Researcher: How can an antibody grip a surface that mixes acidic side chains, aromatic rings and exposed backbone? The target is a DUF503 domain-containing protein from a Syntrophomonadaceae bacterium.

Target sequence: MFVAYGKAEIYLPYSQSLKDKRMLVKGVIDRLRKRFSISVAEIDCHELRQRSIIGFSLVSHQNRDLENFLHVIEETLYFYSDQMEITSFHYEINDVFTP

Starting Fv: VH: DVQLQESGPSLVKPSQTLSLTCSVTGDSVSTQVLSWIRKFPGNRLEYMGYVLSTGYTYYNPSLKSRISITRDTSKNQYYLDLNSVTTEDTATYYCANHKLKYWGQGTLVTVSA VL: DIVLTQSPATLSVTPGNSVSLSCRASQSVGTSLHWYQQKSHESPRLLIKAASNLESGIPSRFSGSGSGTDFTLSINSVETEDFGMYFCQQNYERLLTFGGGTKLEIK

A model of the two together, with the target as the first chain:
């Protein structure tokens, strides 16, 4: 079984309130959930109006599926809004339950 | 903030491959999504393509058969290769982040016999 | 391809006066239209993001407006440091395109 997991750091230079930030972050999280069978949530910076860190994970029986999903996840994040900057994108793919 | 710098030869002969390097320094350098843009004589800008931090690429369809954009994560460097150049490829070449907020200084490449 | 048409090609202005630069898209780009300044021997500088968001460090005399196909960059009380080329750029689709530019010069 292959597992992909990672995180993205988001900067929102035009956000003027925590409500503005949360609307954009919820929107991109909902977009990812709609496109993928993915576990995704904001994992840090909850009280910062201009920053967010989202974490995600997904599984597949093939490593190549996860590589393809990771490309599309990154592109989805990047194109979601001009009011977001993706300042980092980190991931790992592990083969689990294999000695 | 990030800093970008283009490097490579300033003169390339027709039919050869134009090869440029973009070196990235500053915050979050290992995860930059990088674009290449060129500016022709006469101030026309052309978007060439991008590479994601995952290595996925997108190329301008007008260049697709000739262009390659790659990265070396261990060096925080990005590469542009443009094959089979002609004098019409003479331009100032820029690397920039994908949102086009941070730009390199640009490098003039002349294609001439 | 989404074509961006900028007008006028050249705009001569006396410092202290206000100006507006036009960018028209060949199809709707929503608010995915951005403005850059480029001075001689320099790299492009982002001024306005997403039609109307002023970038940090850009003087407040710059402003942007519009949506869909018609966009305007306004400079209130032009200063001598403002002369140079101005480009609009869209990222509504993966193939980013630029306008032909407007040269702002001192009258």
């Amino acid at each position: 079984m292959f597992v992909a997991y990672g995180k993205a750091e988001i900067y929102l230079p035009y956000s003027q309130s925590l409500k503005d930030k949360r609307m954009l972050v919820k929107g991109v999280i909902d977009r990812l959930r709609k496109r993928f069978s993915i576990s995704v949530a904001e994992i840090d910076c909850h009280e910062l109006r201009q920053r967010s860190i989202i974490g995600f994970s997904l599984v597949s029986h093939q490593n190549r599926d996860l590589e393809n999903f990771l490309h599309v996840i990154e592109e989805t994040l990047y194109f979601y809004s001009d009011q977001m900057e993706i300042t980092s994108f980190h991931y790992e793919i592990n083969d689990v339950f294999t000695p | 903030d990030v800093q970008l710098q283009e490097s490579g030869p300033s003169l390339v002969k027709p039919s050869q491959t134009l090869s440029l390097t973009c070196s990235v320094t500053g915050d979050s350098v290992s995860t930059q999504v990088l674009s290449w843009i060129r500016k022709f004589p006469g101030n026309r800008l052309e978007y060439m393509g991008y590479v994601l931090s995952t290595g996925y690429t997108y190329y301008n369809p007008s260049l697709k058969s000739r262009i390659s954009i790659t990265r070396d994560t261990s060096k925080n460097q990005y590469y542009l290769d443009l094959n089979s150049v002609t004098t019409e490829d003479t331009a100032t070449y820029y690397c920039a982040n994908h949102k086009l907020k941070y730009w390199g200084q640009g490098t003039l490449v002349t294609v001439s016999a | 391809d989404i074509v961006l048409t900028q007008s006028p090609a050249t705009l001569s202005v006396t410092p202290g006066n206000s100006v507006s630069l036009s960018c028209r898209a060949s199809q709707s780009v929503g608010t995915s239209l951005h403005w850059y300044q480029q001075k001689s021997h320099e790299s492009p500088r982002l001024l306005i993001k997403a039609a109307s968001n002023l970038e940090s460090g850009i003087p407040s005399r710059f402003s942007g407006s519009g949506s869909g196909t018609d966009f305007t960059l306004s400079i209130n009380s032009v200063e001598t440091e403002d002369f140079g080329m101005y480009f609009c750029q869209q990222n509504y689709e993966r193939l980013l395109t630029f306008g032909g530019g407007t040269k702002l010069e001192i009258k």

Modeller: The acids need polar partners, while the rings offer nonpolar surface. The site spans a helix bearing E74, E75 and Y78, a loop with S81 and D82, the strand from E85 to Y91, and Y14 on another loop. Numbering is sequential along each chain, and residues without a VH or VL label are the target's. All structures and binding effects here are computed and await experimental testing.

Researcher: What does VH L52Q+Y56F do in CDR-H2?

Modeller: It is predicted to bind much more weakly. Originally VH L52 rests against E74 and E75, and VH Y56 against H71. The variant has no reliable placement, so its contacts are unknown, and neither swap can be blamed separately.

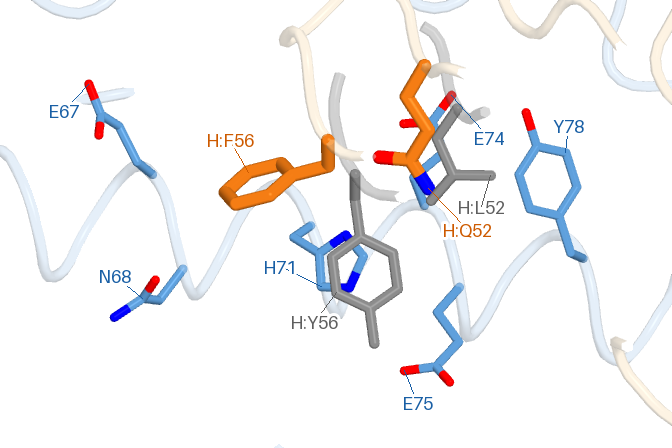
VH L52Q+Y56F near H71, E74, E75 and Y78, with old side chains gray, new ones orange and target residues blue. Dashes in these pictures mark polar contacts in a single prediction; the text counts only contacts that most of the models share.

Researcher: And VH L52V alone?

Modeller: That is far inferior by the score, again without a trustworthy pose. Valine stays hydrophobic but is shorter and branches nearer the backbone, so leucine's reach toward E74 and E75 probably matters.

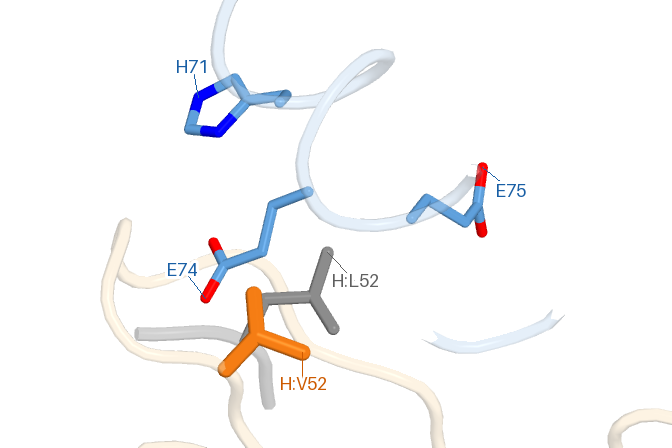
VH L52V near H71, E74 and E75.

Researcher: What about VL N91P in CDR-L3?

Modeller: Predicted binding weakens. VL N91 hydrogen-bonds to D82, which proline only grazes. A new salt bridge from VL K49 to E85 apparently cannot make up for losing that polar partner and the packing of VL E55 against Y14.

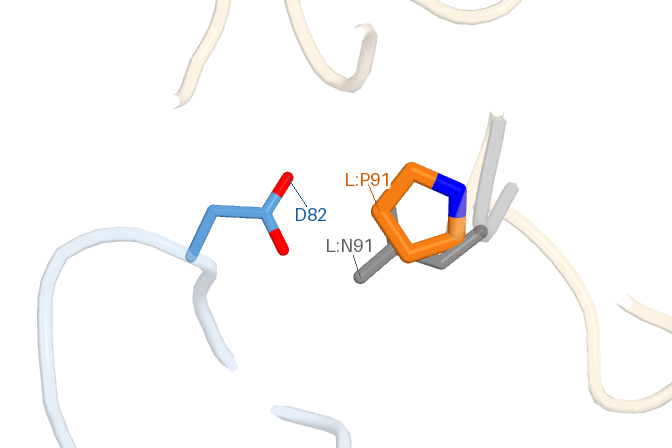
VL N91P beside D82.

Researcher: How does VH Q32N fare in CDR-H1?

Modeller: It is predicted to bind more tightly and becomes the best design so far. Glutamine has no lasting target contact, and asparagine just brushes I86 and T87, so the benefit is probably indirect. VH H98 trades packing against Y78 and F79 for a hydrogen bond to E85, and VH L52 reaches H71, while VH T31 loses its bond to the T87 backbone.

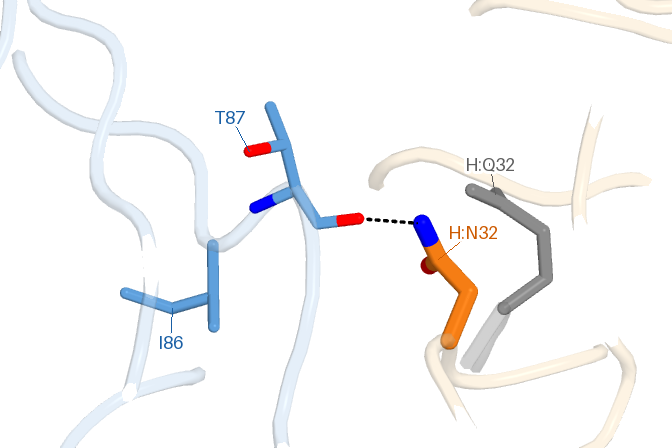
VH Q32N near I86 and T87.

Researcher: On that background, what does VH K99Q do in CDR-H3?

Modeller: The result is inferior by the score. Lysine lies against Y78 and hydrogen-bonds to the backbone of Y78 and S81. Glutamine instead bonds to the M84 backbone and touches E85, while VH H98 loses its bond to E85. Removing a positive charge near this acidic stretch may also cost something.

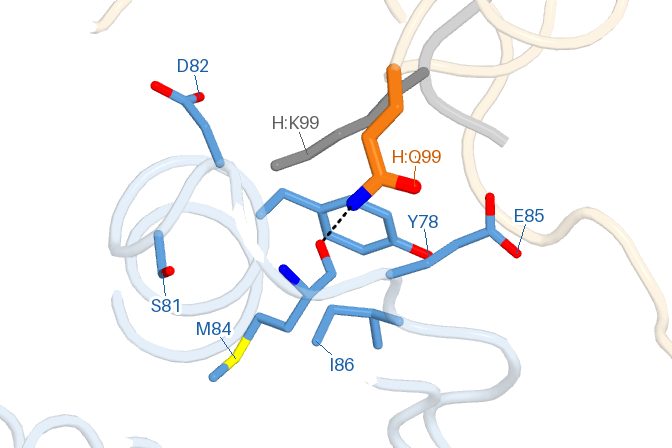
VH K99Q among Y78, S81, M84 and E85.

Researcher: What happens with VH T54S?

Modeller: Much weaker binding is predicted, and no dependable pose emerges. VH T54 hydrogen-bonds to E74 through both backbone and side chain while nestling among L70, H71, F89 and Y91. Serine keeps the hydroxyl, which suggests that the missing methyl is important for filling that space.

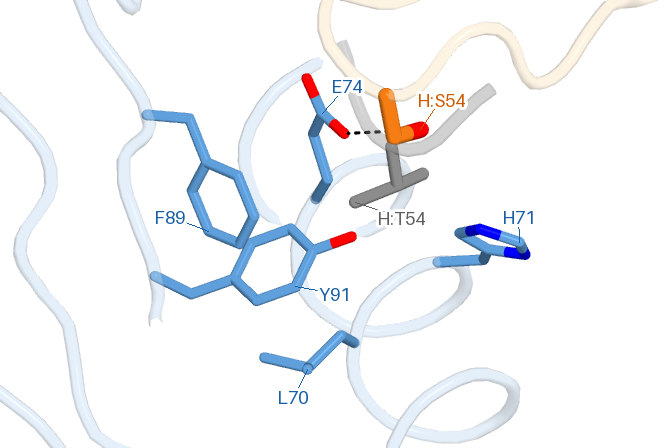
VH T54S among L70, H71, E74, F89 and Y91.

Researcher: And VL N91R+R94H?

Modeller: The pair is far inferior by the score. VL N91 normally bonds to D82, while VL R94 forms a salt bridge with E75 and leans on F79. The variant cannot be placed with confidence. Crowding by the new arginine or loss of the bridge could each contribute.

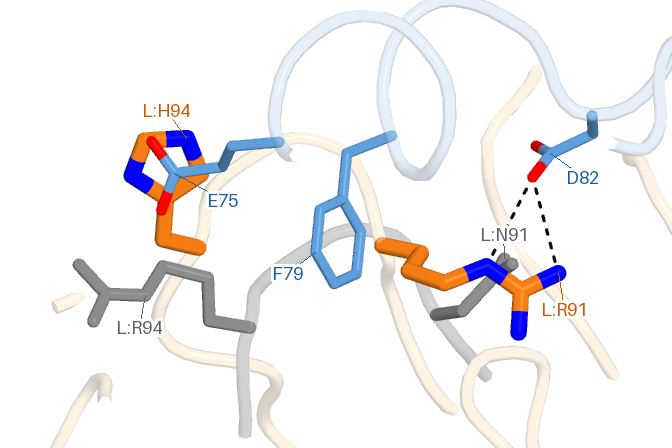
VL N91R+R94H near E75, F79 and D82.

Researcher: What does the step VH V33A+K99Q give?

Modeller: Tighter binding is predicted, and both swaps join the best design so far. Alanine keeps valine's contact with Y78. Glutamine replaces lysine's backbone bonds with bonds to the M84 and I86 backbone, and fits against Y78, S81 and E85. VH L52 and VH H98 also gain contact with Y78. Since VH K99Q alone is unfavorable, the smaller alanine may let glutamine settle differently, although VH V33A is untested by itself.

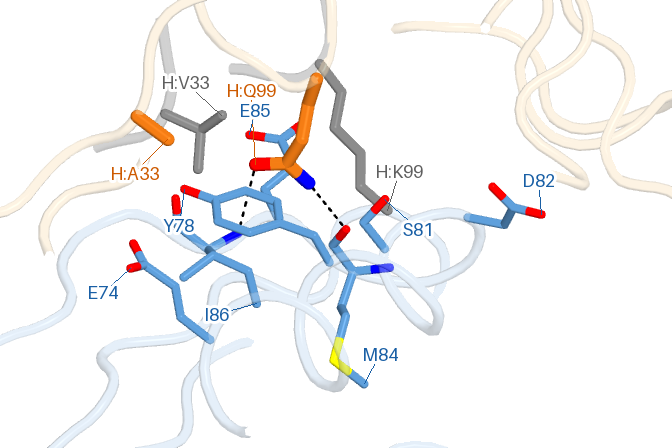
VH V33A+K99Q around Y78, S81, M84, E85 and I86.

Researcher: What about VL S32A+E55F?

Modeller: It is predicted to bind more weakly. Two hydrogen bonds disappear: VL S32 to D82 in CDR-L1, and VL E55 to Y14 in CDR-L2. VH Q99 and VL K49 also lose bonds to the target's backbone. Together these losses seem to outweigh removing a negative charge near E85.

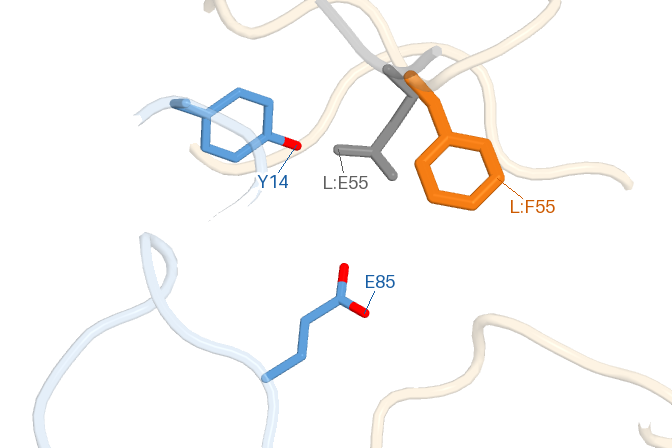
VL E55F near Y14 and E85.

Researcher: How does VH S30Y compare?

Modeller: It is about level by the score and is not kept. Serine only skims F89, whereas tyrosine lies against E85 and T87, hydrogen-bonds to E85 and pairs its backbone with that of T87. Extra contacts evidently need not improve the prediction.

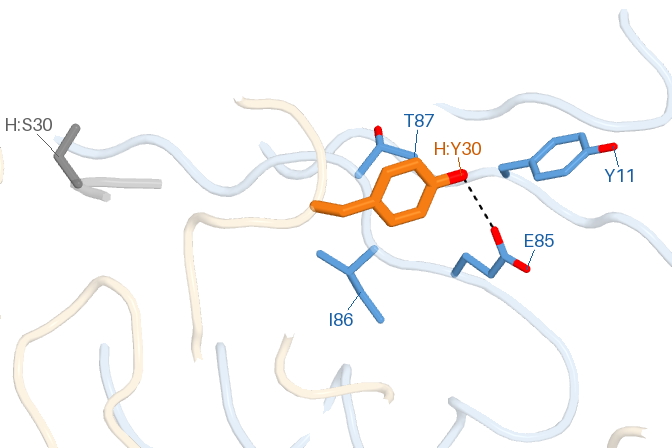
VH S30Y near E85 and T87, with the old binder superimposed on the new pose.

Researcher: And VL N91E?

Modeller: This swap is superior by the score and is carried forward. Asparagine's bond to D82 gives way to a glutamate bond to S81. VH Q99 also gains a bond to S81, and VH Y56 reaches E75. These gains may offset the repulsion expected between the new glutamate and D82.

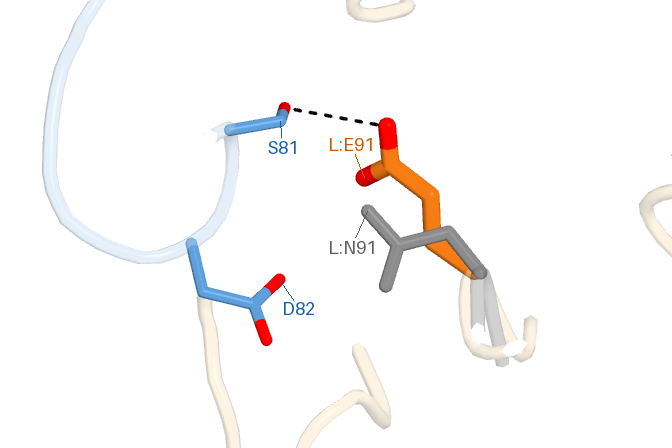
VL N91E beside S81 and D82.

Researcher: What does VH L52S do?

Modeller: Predicted binding falls sharply. Serine adds a hydrogen bond to E74 but gives up leucine's packing across E74, E75 and Y78. VH A33 also loses Y78, and VH T31 loses its hold on F89 and H90. As with valine, a smaller side chain seems unable to cover this helix face.

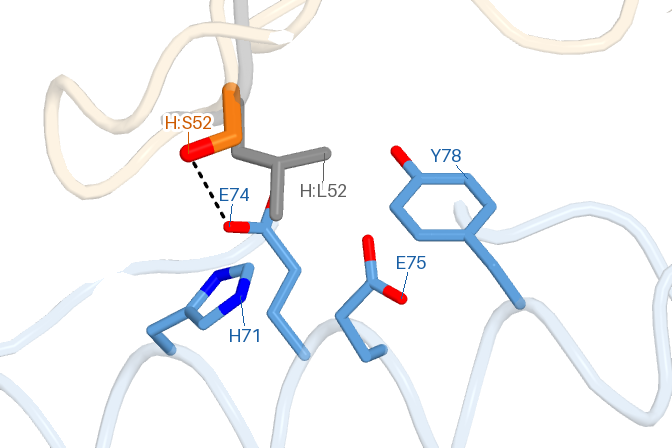
VH L52S near E74, E75 and Y78.

Researcher: What about its neighbor, with VH S53Y?

Modeller: It is predicted to bind much more weakly. Tyrosine extends serine's contact with F89 to H90 and Y91, but only its backbone still bonds to E74. VH T31 and VH T54 lose contacts with F89, suggesting that the bulky ring disturbs a close fit.

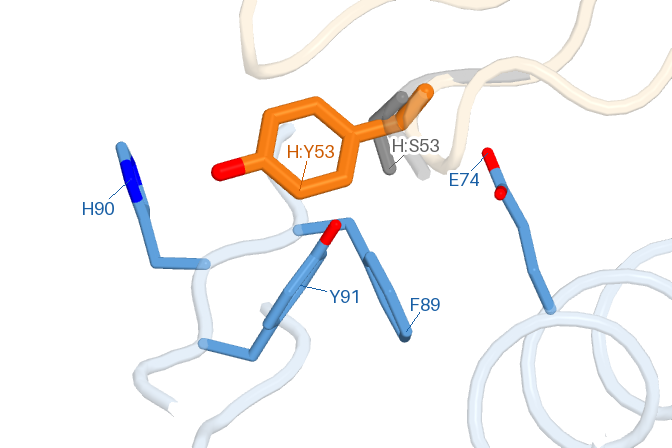
VH S53Y near E74, F89, H90 and Y91.

Researcher: How does VH H98M fare?

Modeller: By the score it is far inferior. Methionine keeps histidine's contact with Y78 and adds F79, which VH Y50 and VL E91 now touch too. However, VH T31 and VH S53 lose contacts with F89, and VH Y56 leaves E75. The binder may be shifting toward F79 at the strand's expense.

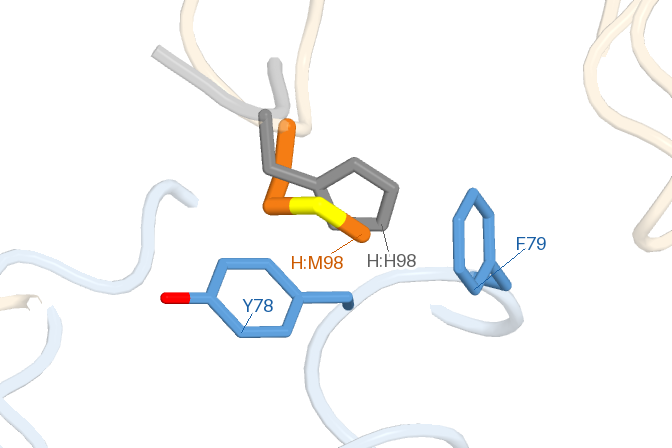
VH H98M beside Y78 and F79.

Researcher: And VH Y56R?

Modeller: Much weaker binding is predicted. Tyrosine spans H71 and E75, whereas arginine touches only H71 and forms no salt bridge. VH T54 also loses F89, and VH Q99 loses its bond to S81. The ring's shape probably serves better here than a positive charge.

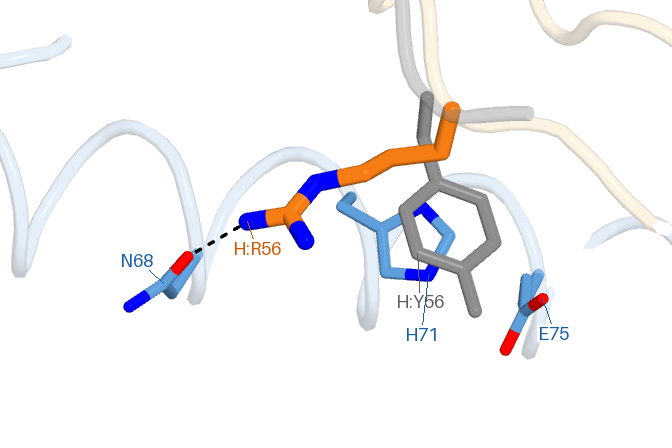
VH Y56R near H71 and E75.

Researcher: What does VL L54G change in CDR-L2?

Modeller: Predicted binding is essentially unchanged, and leucine stays. Both residues have only a glancing contact with Y14, so this side chain seems to contribute little.

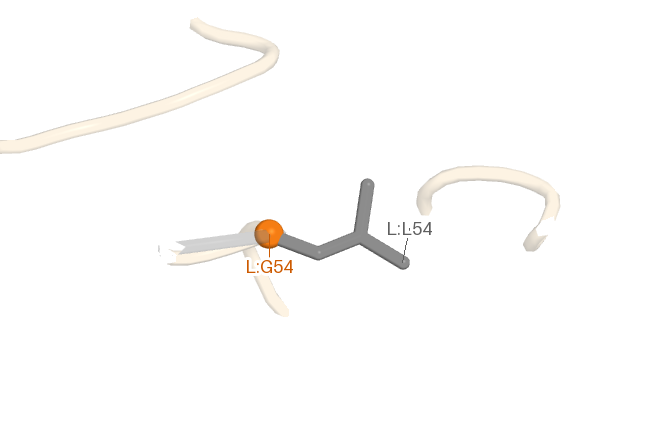
VL L54G, with no target residue close enough to be drawn.

Researcher: What happens with VH H98K?

Modeller: It is predicted to bind more tightly and is kept. Lysine rests against Y78 as histidine does, and VH Q99 gains a bond to the S81 backbone. Methionine is also long and flexible, so lysine's charge may be what suits this acidic site, although it makes no salt bridge.

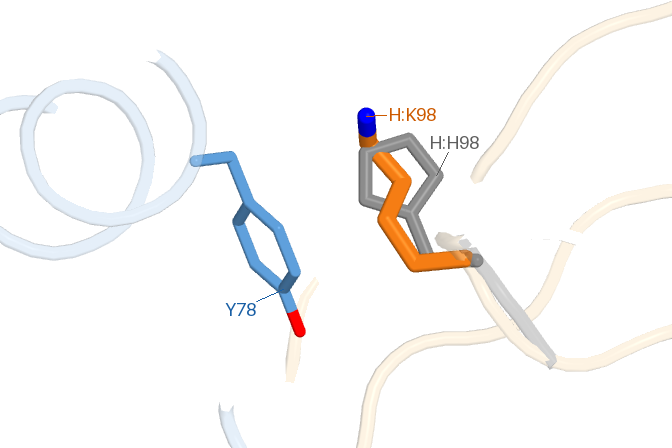
VH H98K beside Y78.

Researcher: Which design is best overall?

Modeller: The one with VH Q32N+V33A+H98K+K99Q and VL N91E. It is predicted to bind much more tightly than the start, with a confidently modelled interface.

Final Fv: VH: DVQLQESGPSLVKPSQTLSLTCSVTGDSVSTNALSWIRKFPGNRLEYMGYVLSTGYTYYNPSLKSRISITRDTSKNQYYLDLNSVTTEDTATYYCANKQLKYWGQGTLVTVSA VL: DIVLTQSPATLSVTPGNSVSLSCRASQSVGTSLHWYQQKSHESPRLLIKAASNLESGIPSRFSGSGSGTDFTLSINSVETEDFGMYFCQQEYERLLTFGGGTKLEIK

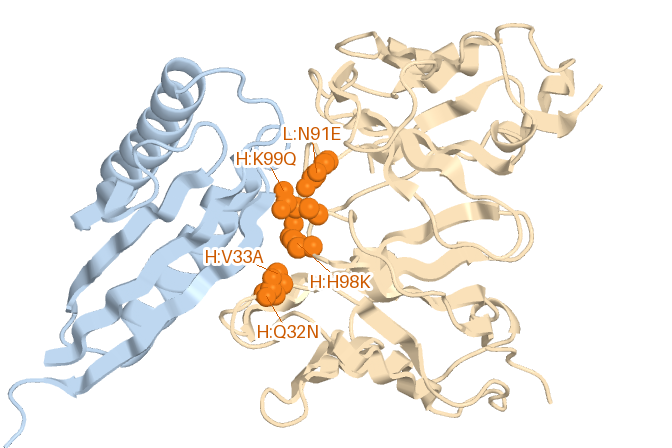
The whole final complex, with the target pale blue, the binder pale orange and side chains that differ from the start as orange spheres.

Researcher: So what does this target want from a binder?

Modeller: The predictions favor a precise CDR-H2 fit on the helix: leucine at VH 52 for coverage, a small serine at VH 53 bonding to E74, threonine at VH 54 for both hydroxyl and methyl, and tyrosine at VH 56. VH T31 pairs with the F89 backbone, while VH Y50 and VL R94 engage E75.

Around Y78, they favor lysine at VH 98 and a small alanine at VH 33 together with glutamine at VH 99, which bonds to exposed target backbone. The shorter asparagine is preferred at VH 32. Polar partners complete the interface: VL E91 for S81, VL S32 for D82, VL E55 for Y14 and VH K101 for E85.

They argue against shrinking VH 52 or VH 54, a bulky ring at VH 53, arginine at VH 56, methionine at VH 98, and stripping the VL hydrogen-bonding groups. Neither extra contacts nor an opposite charge appears sufficient if the surrounding fit suffers.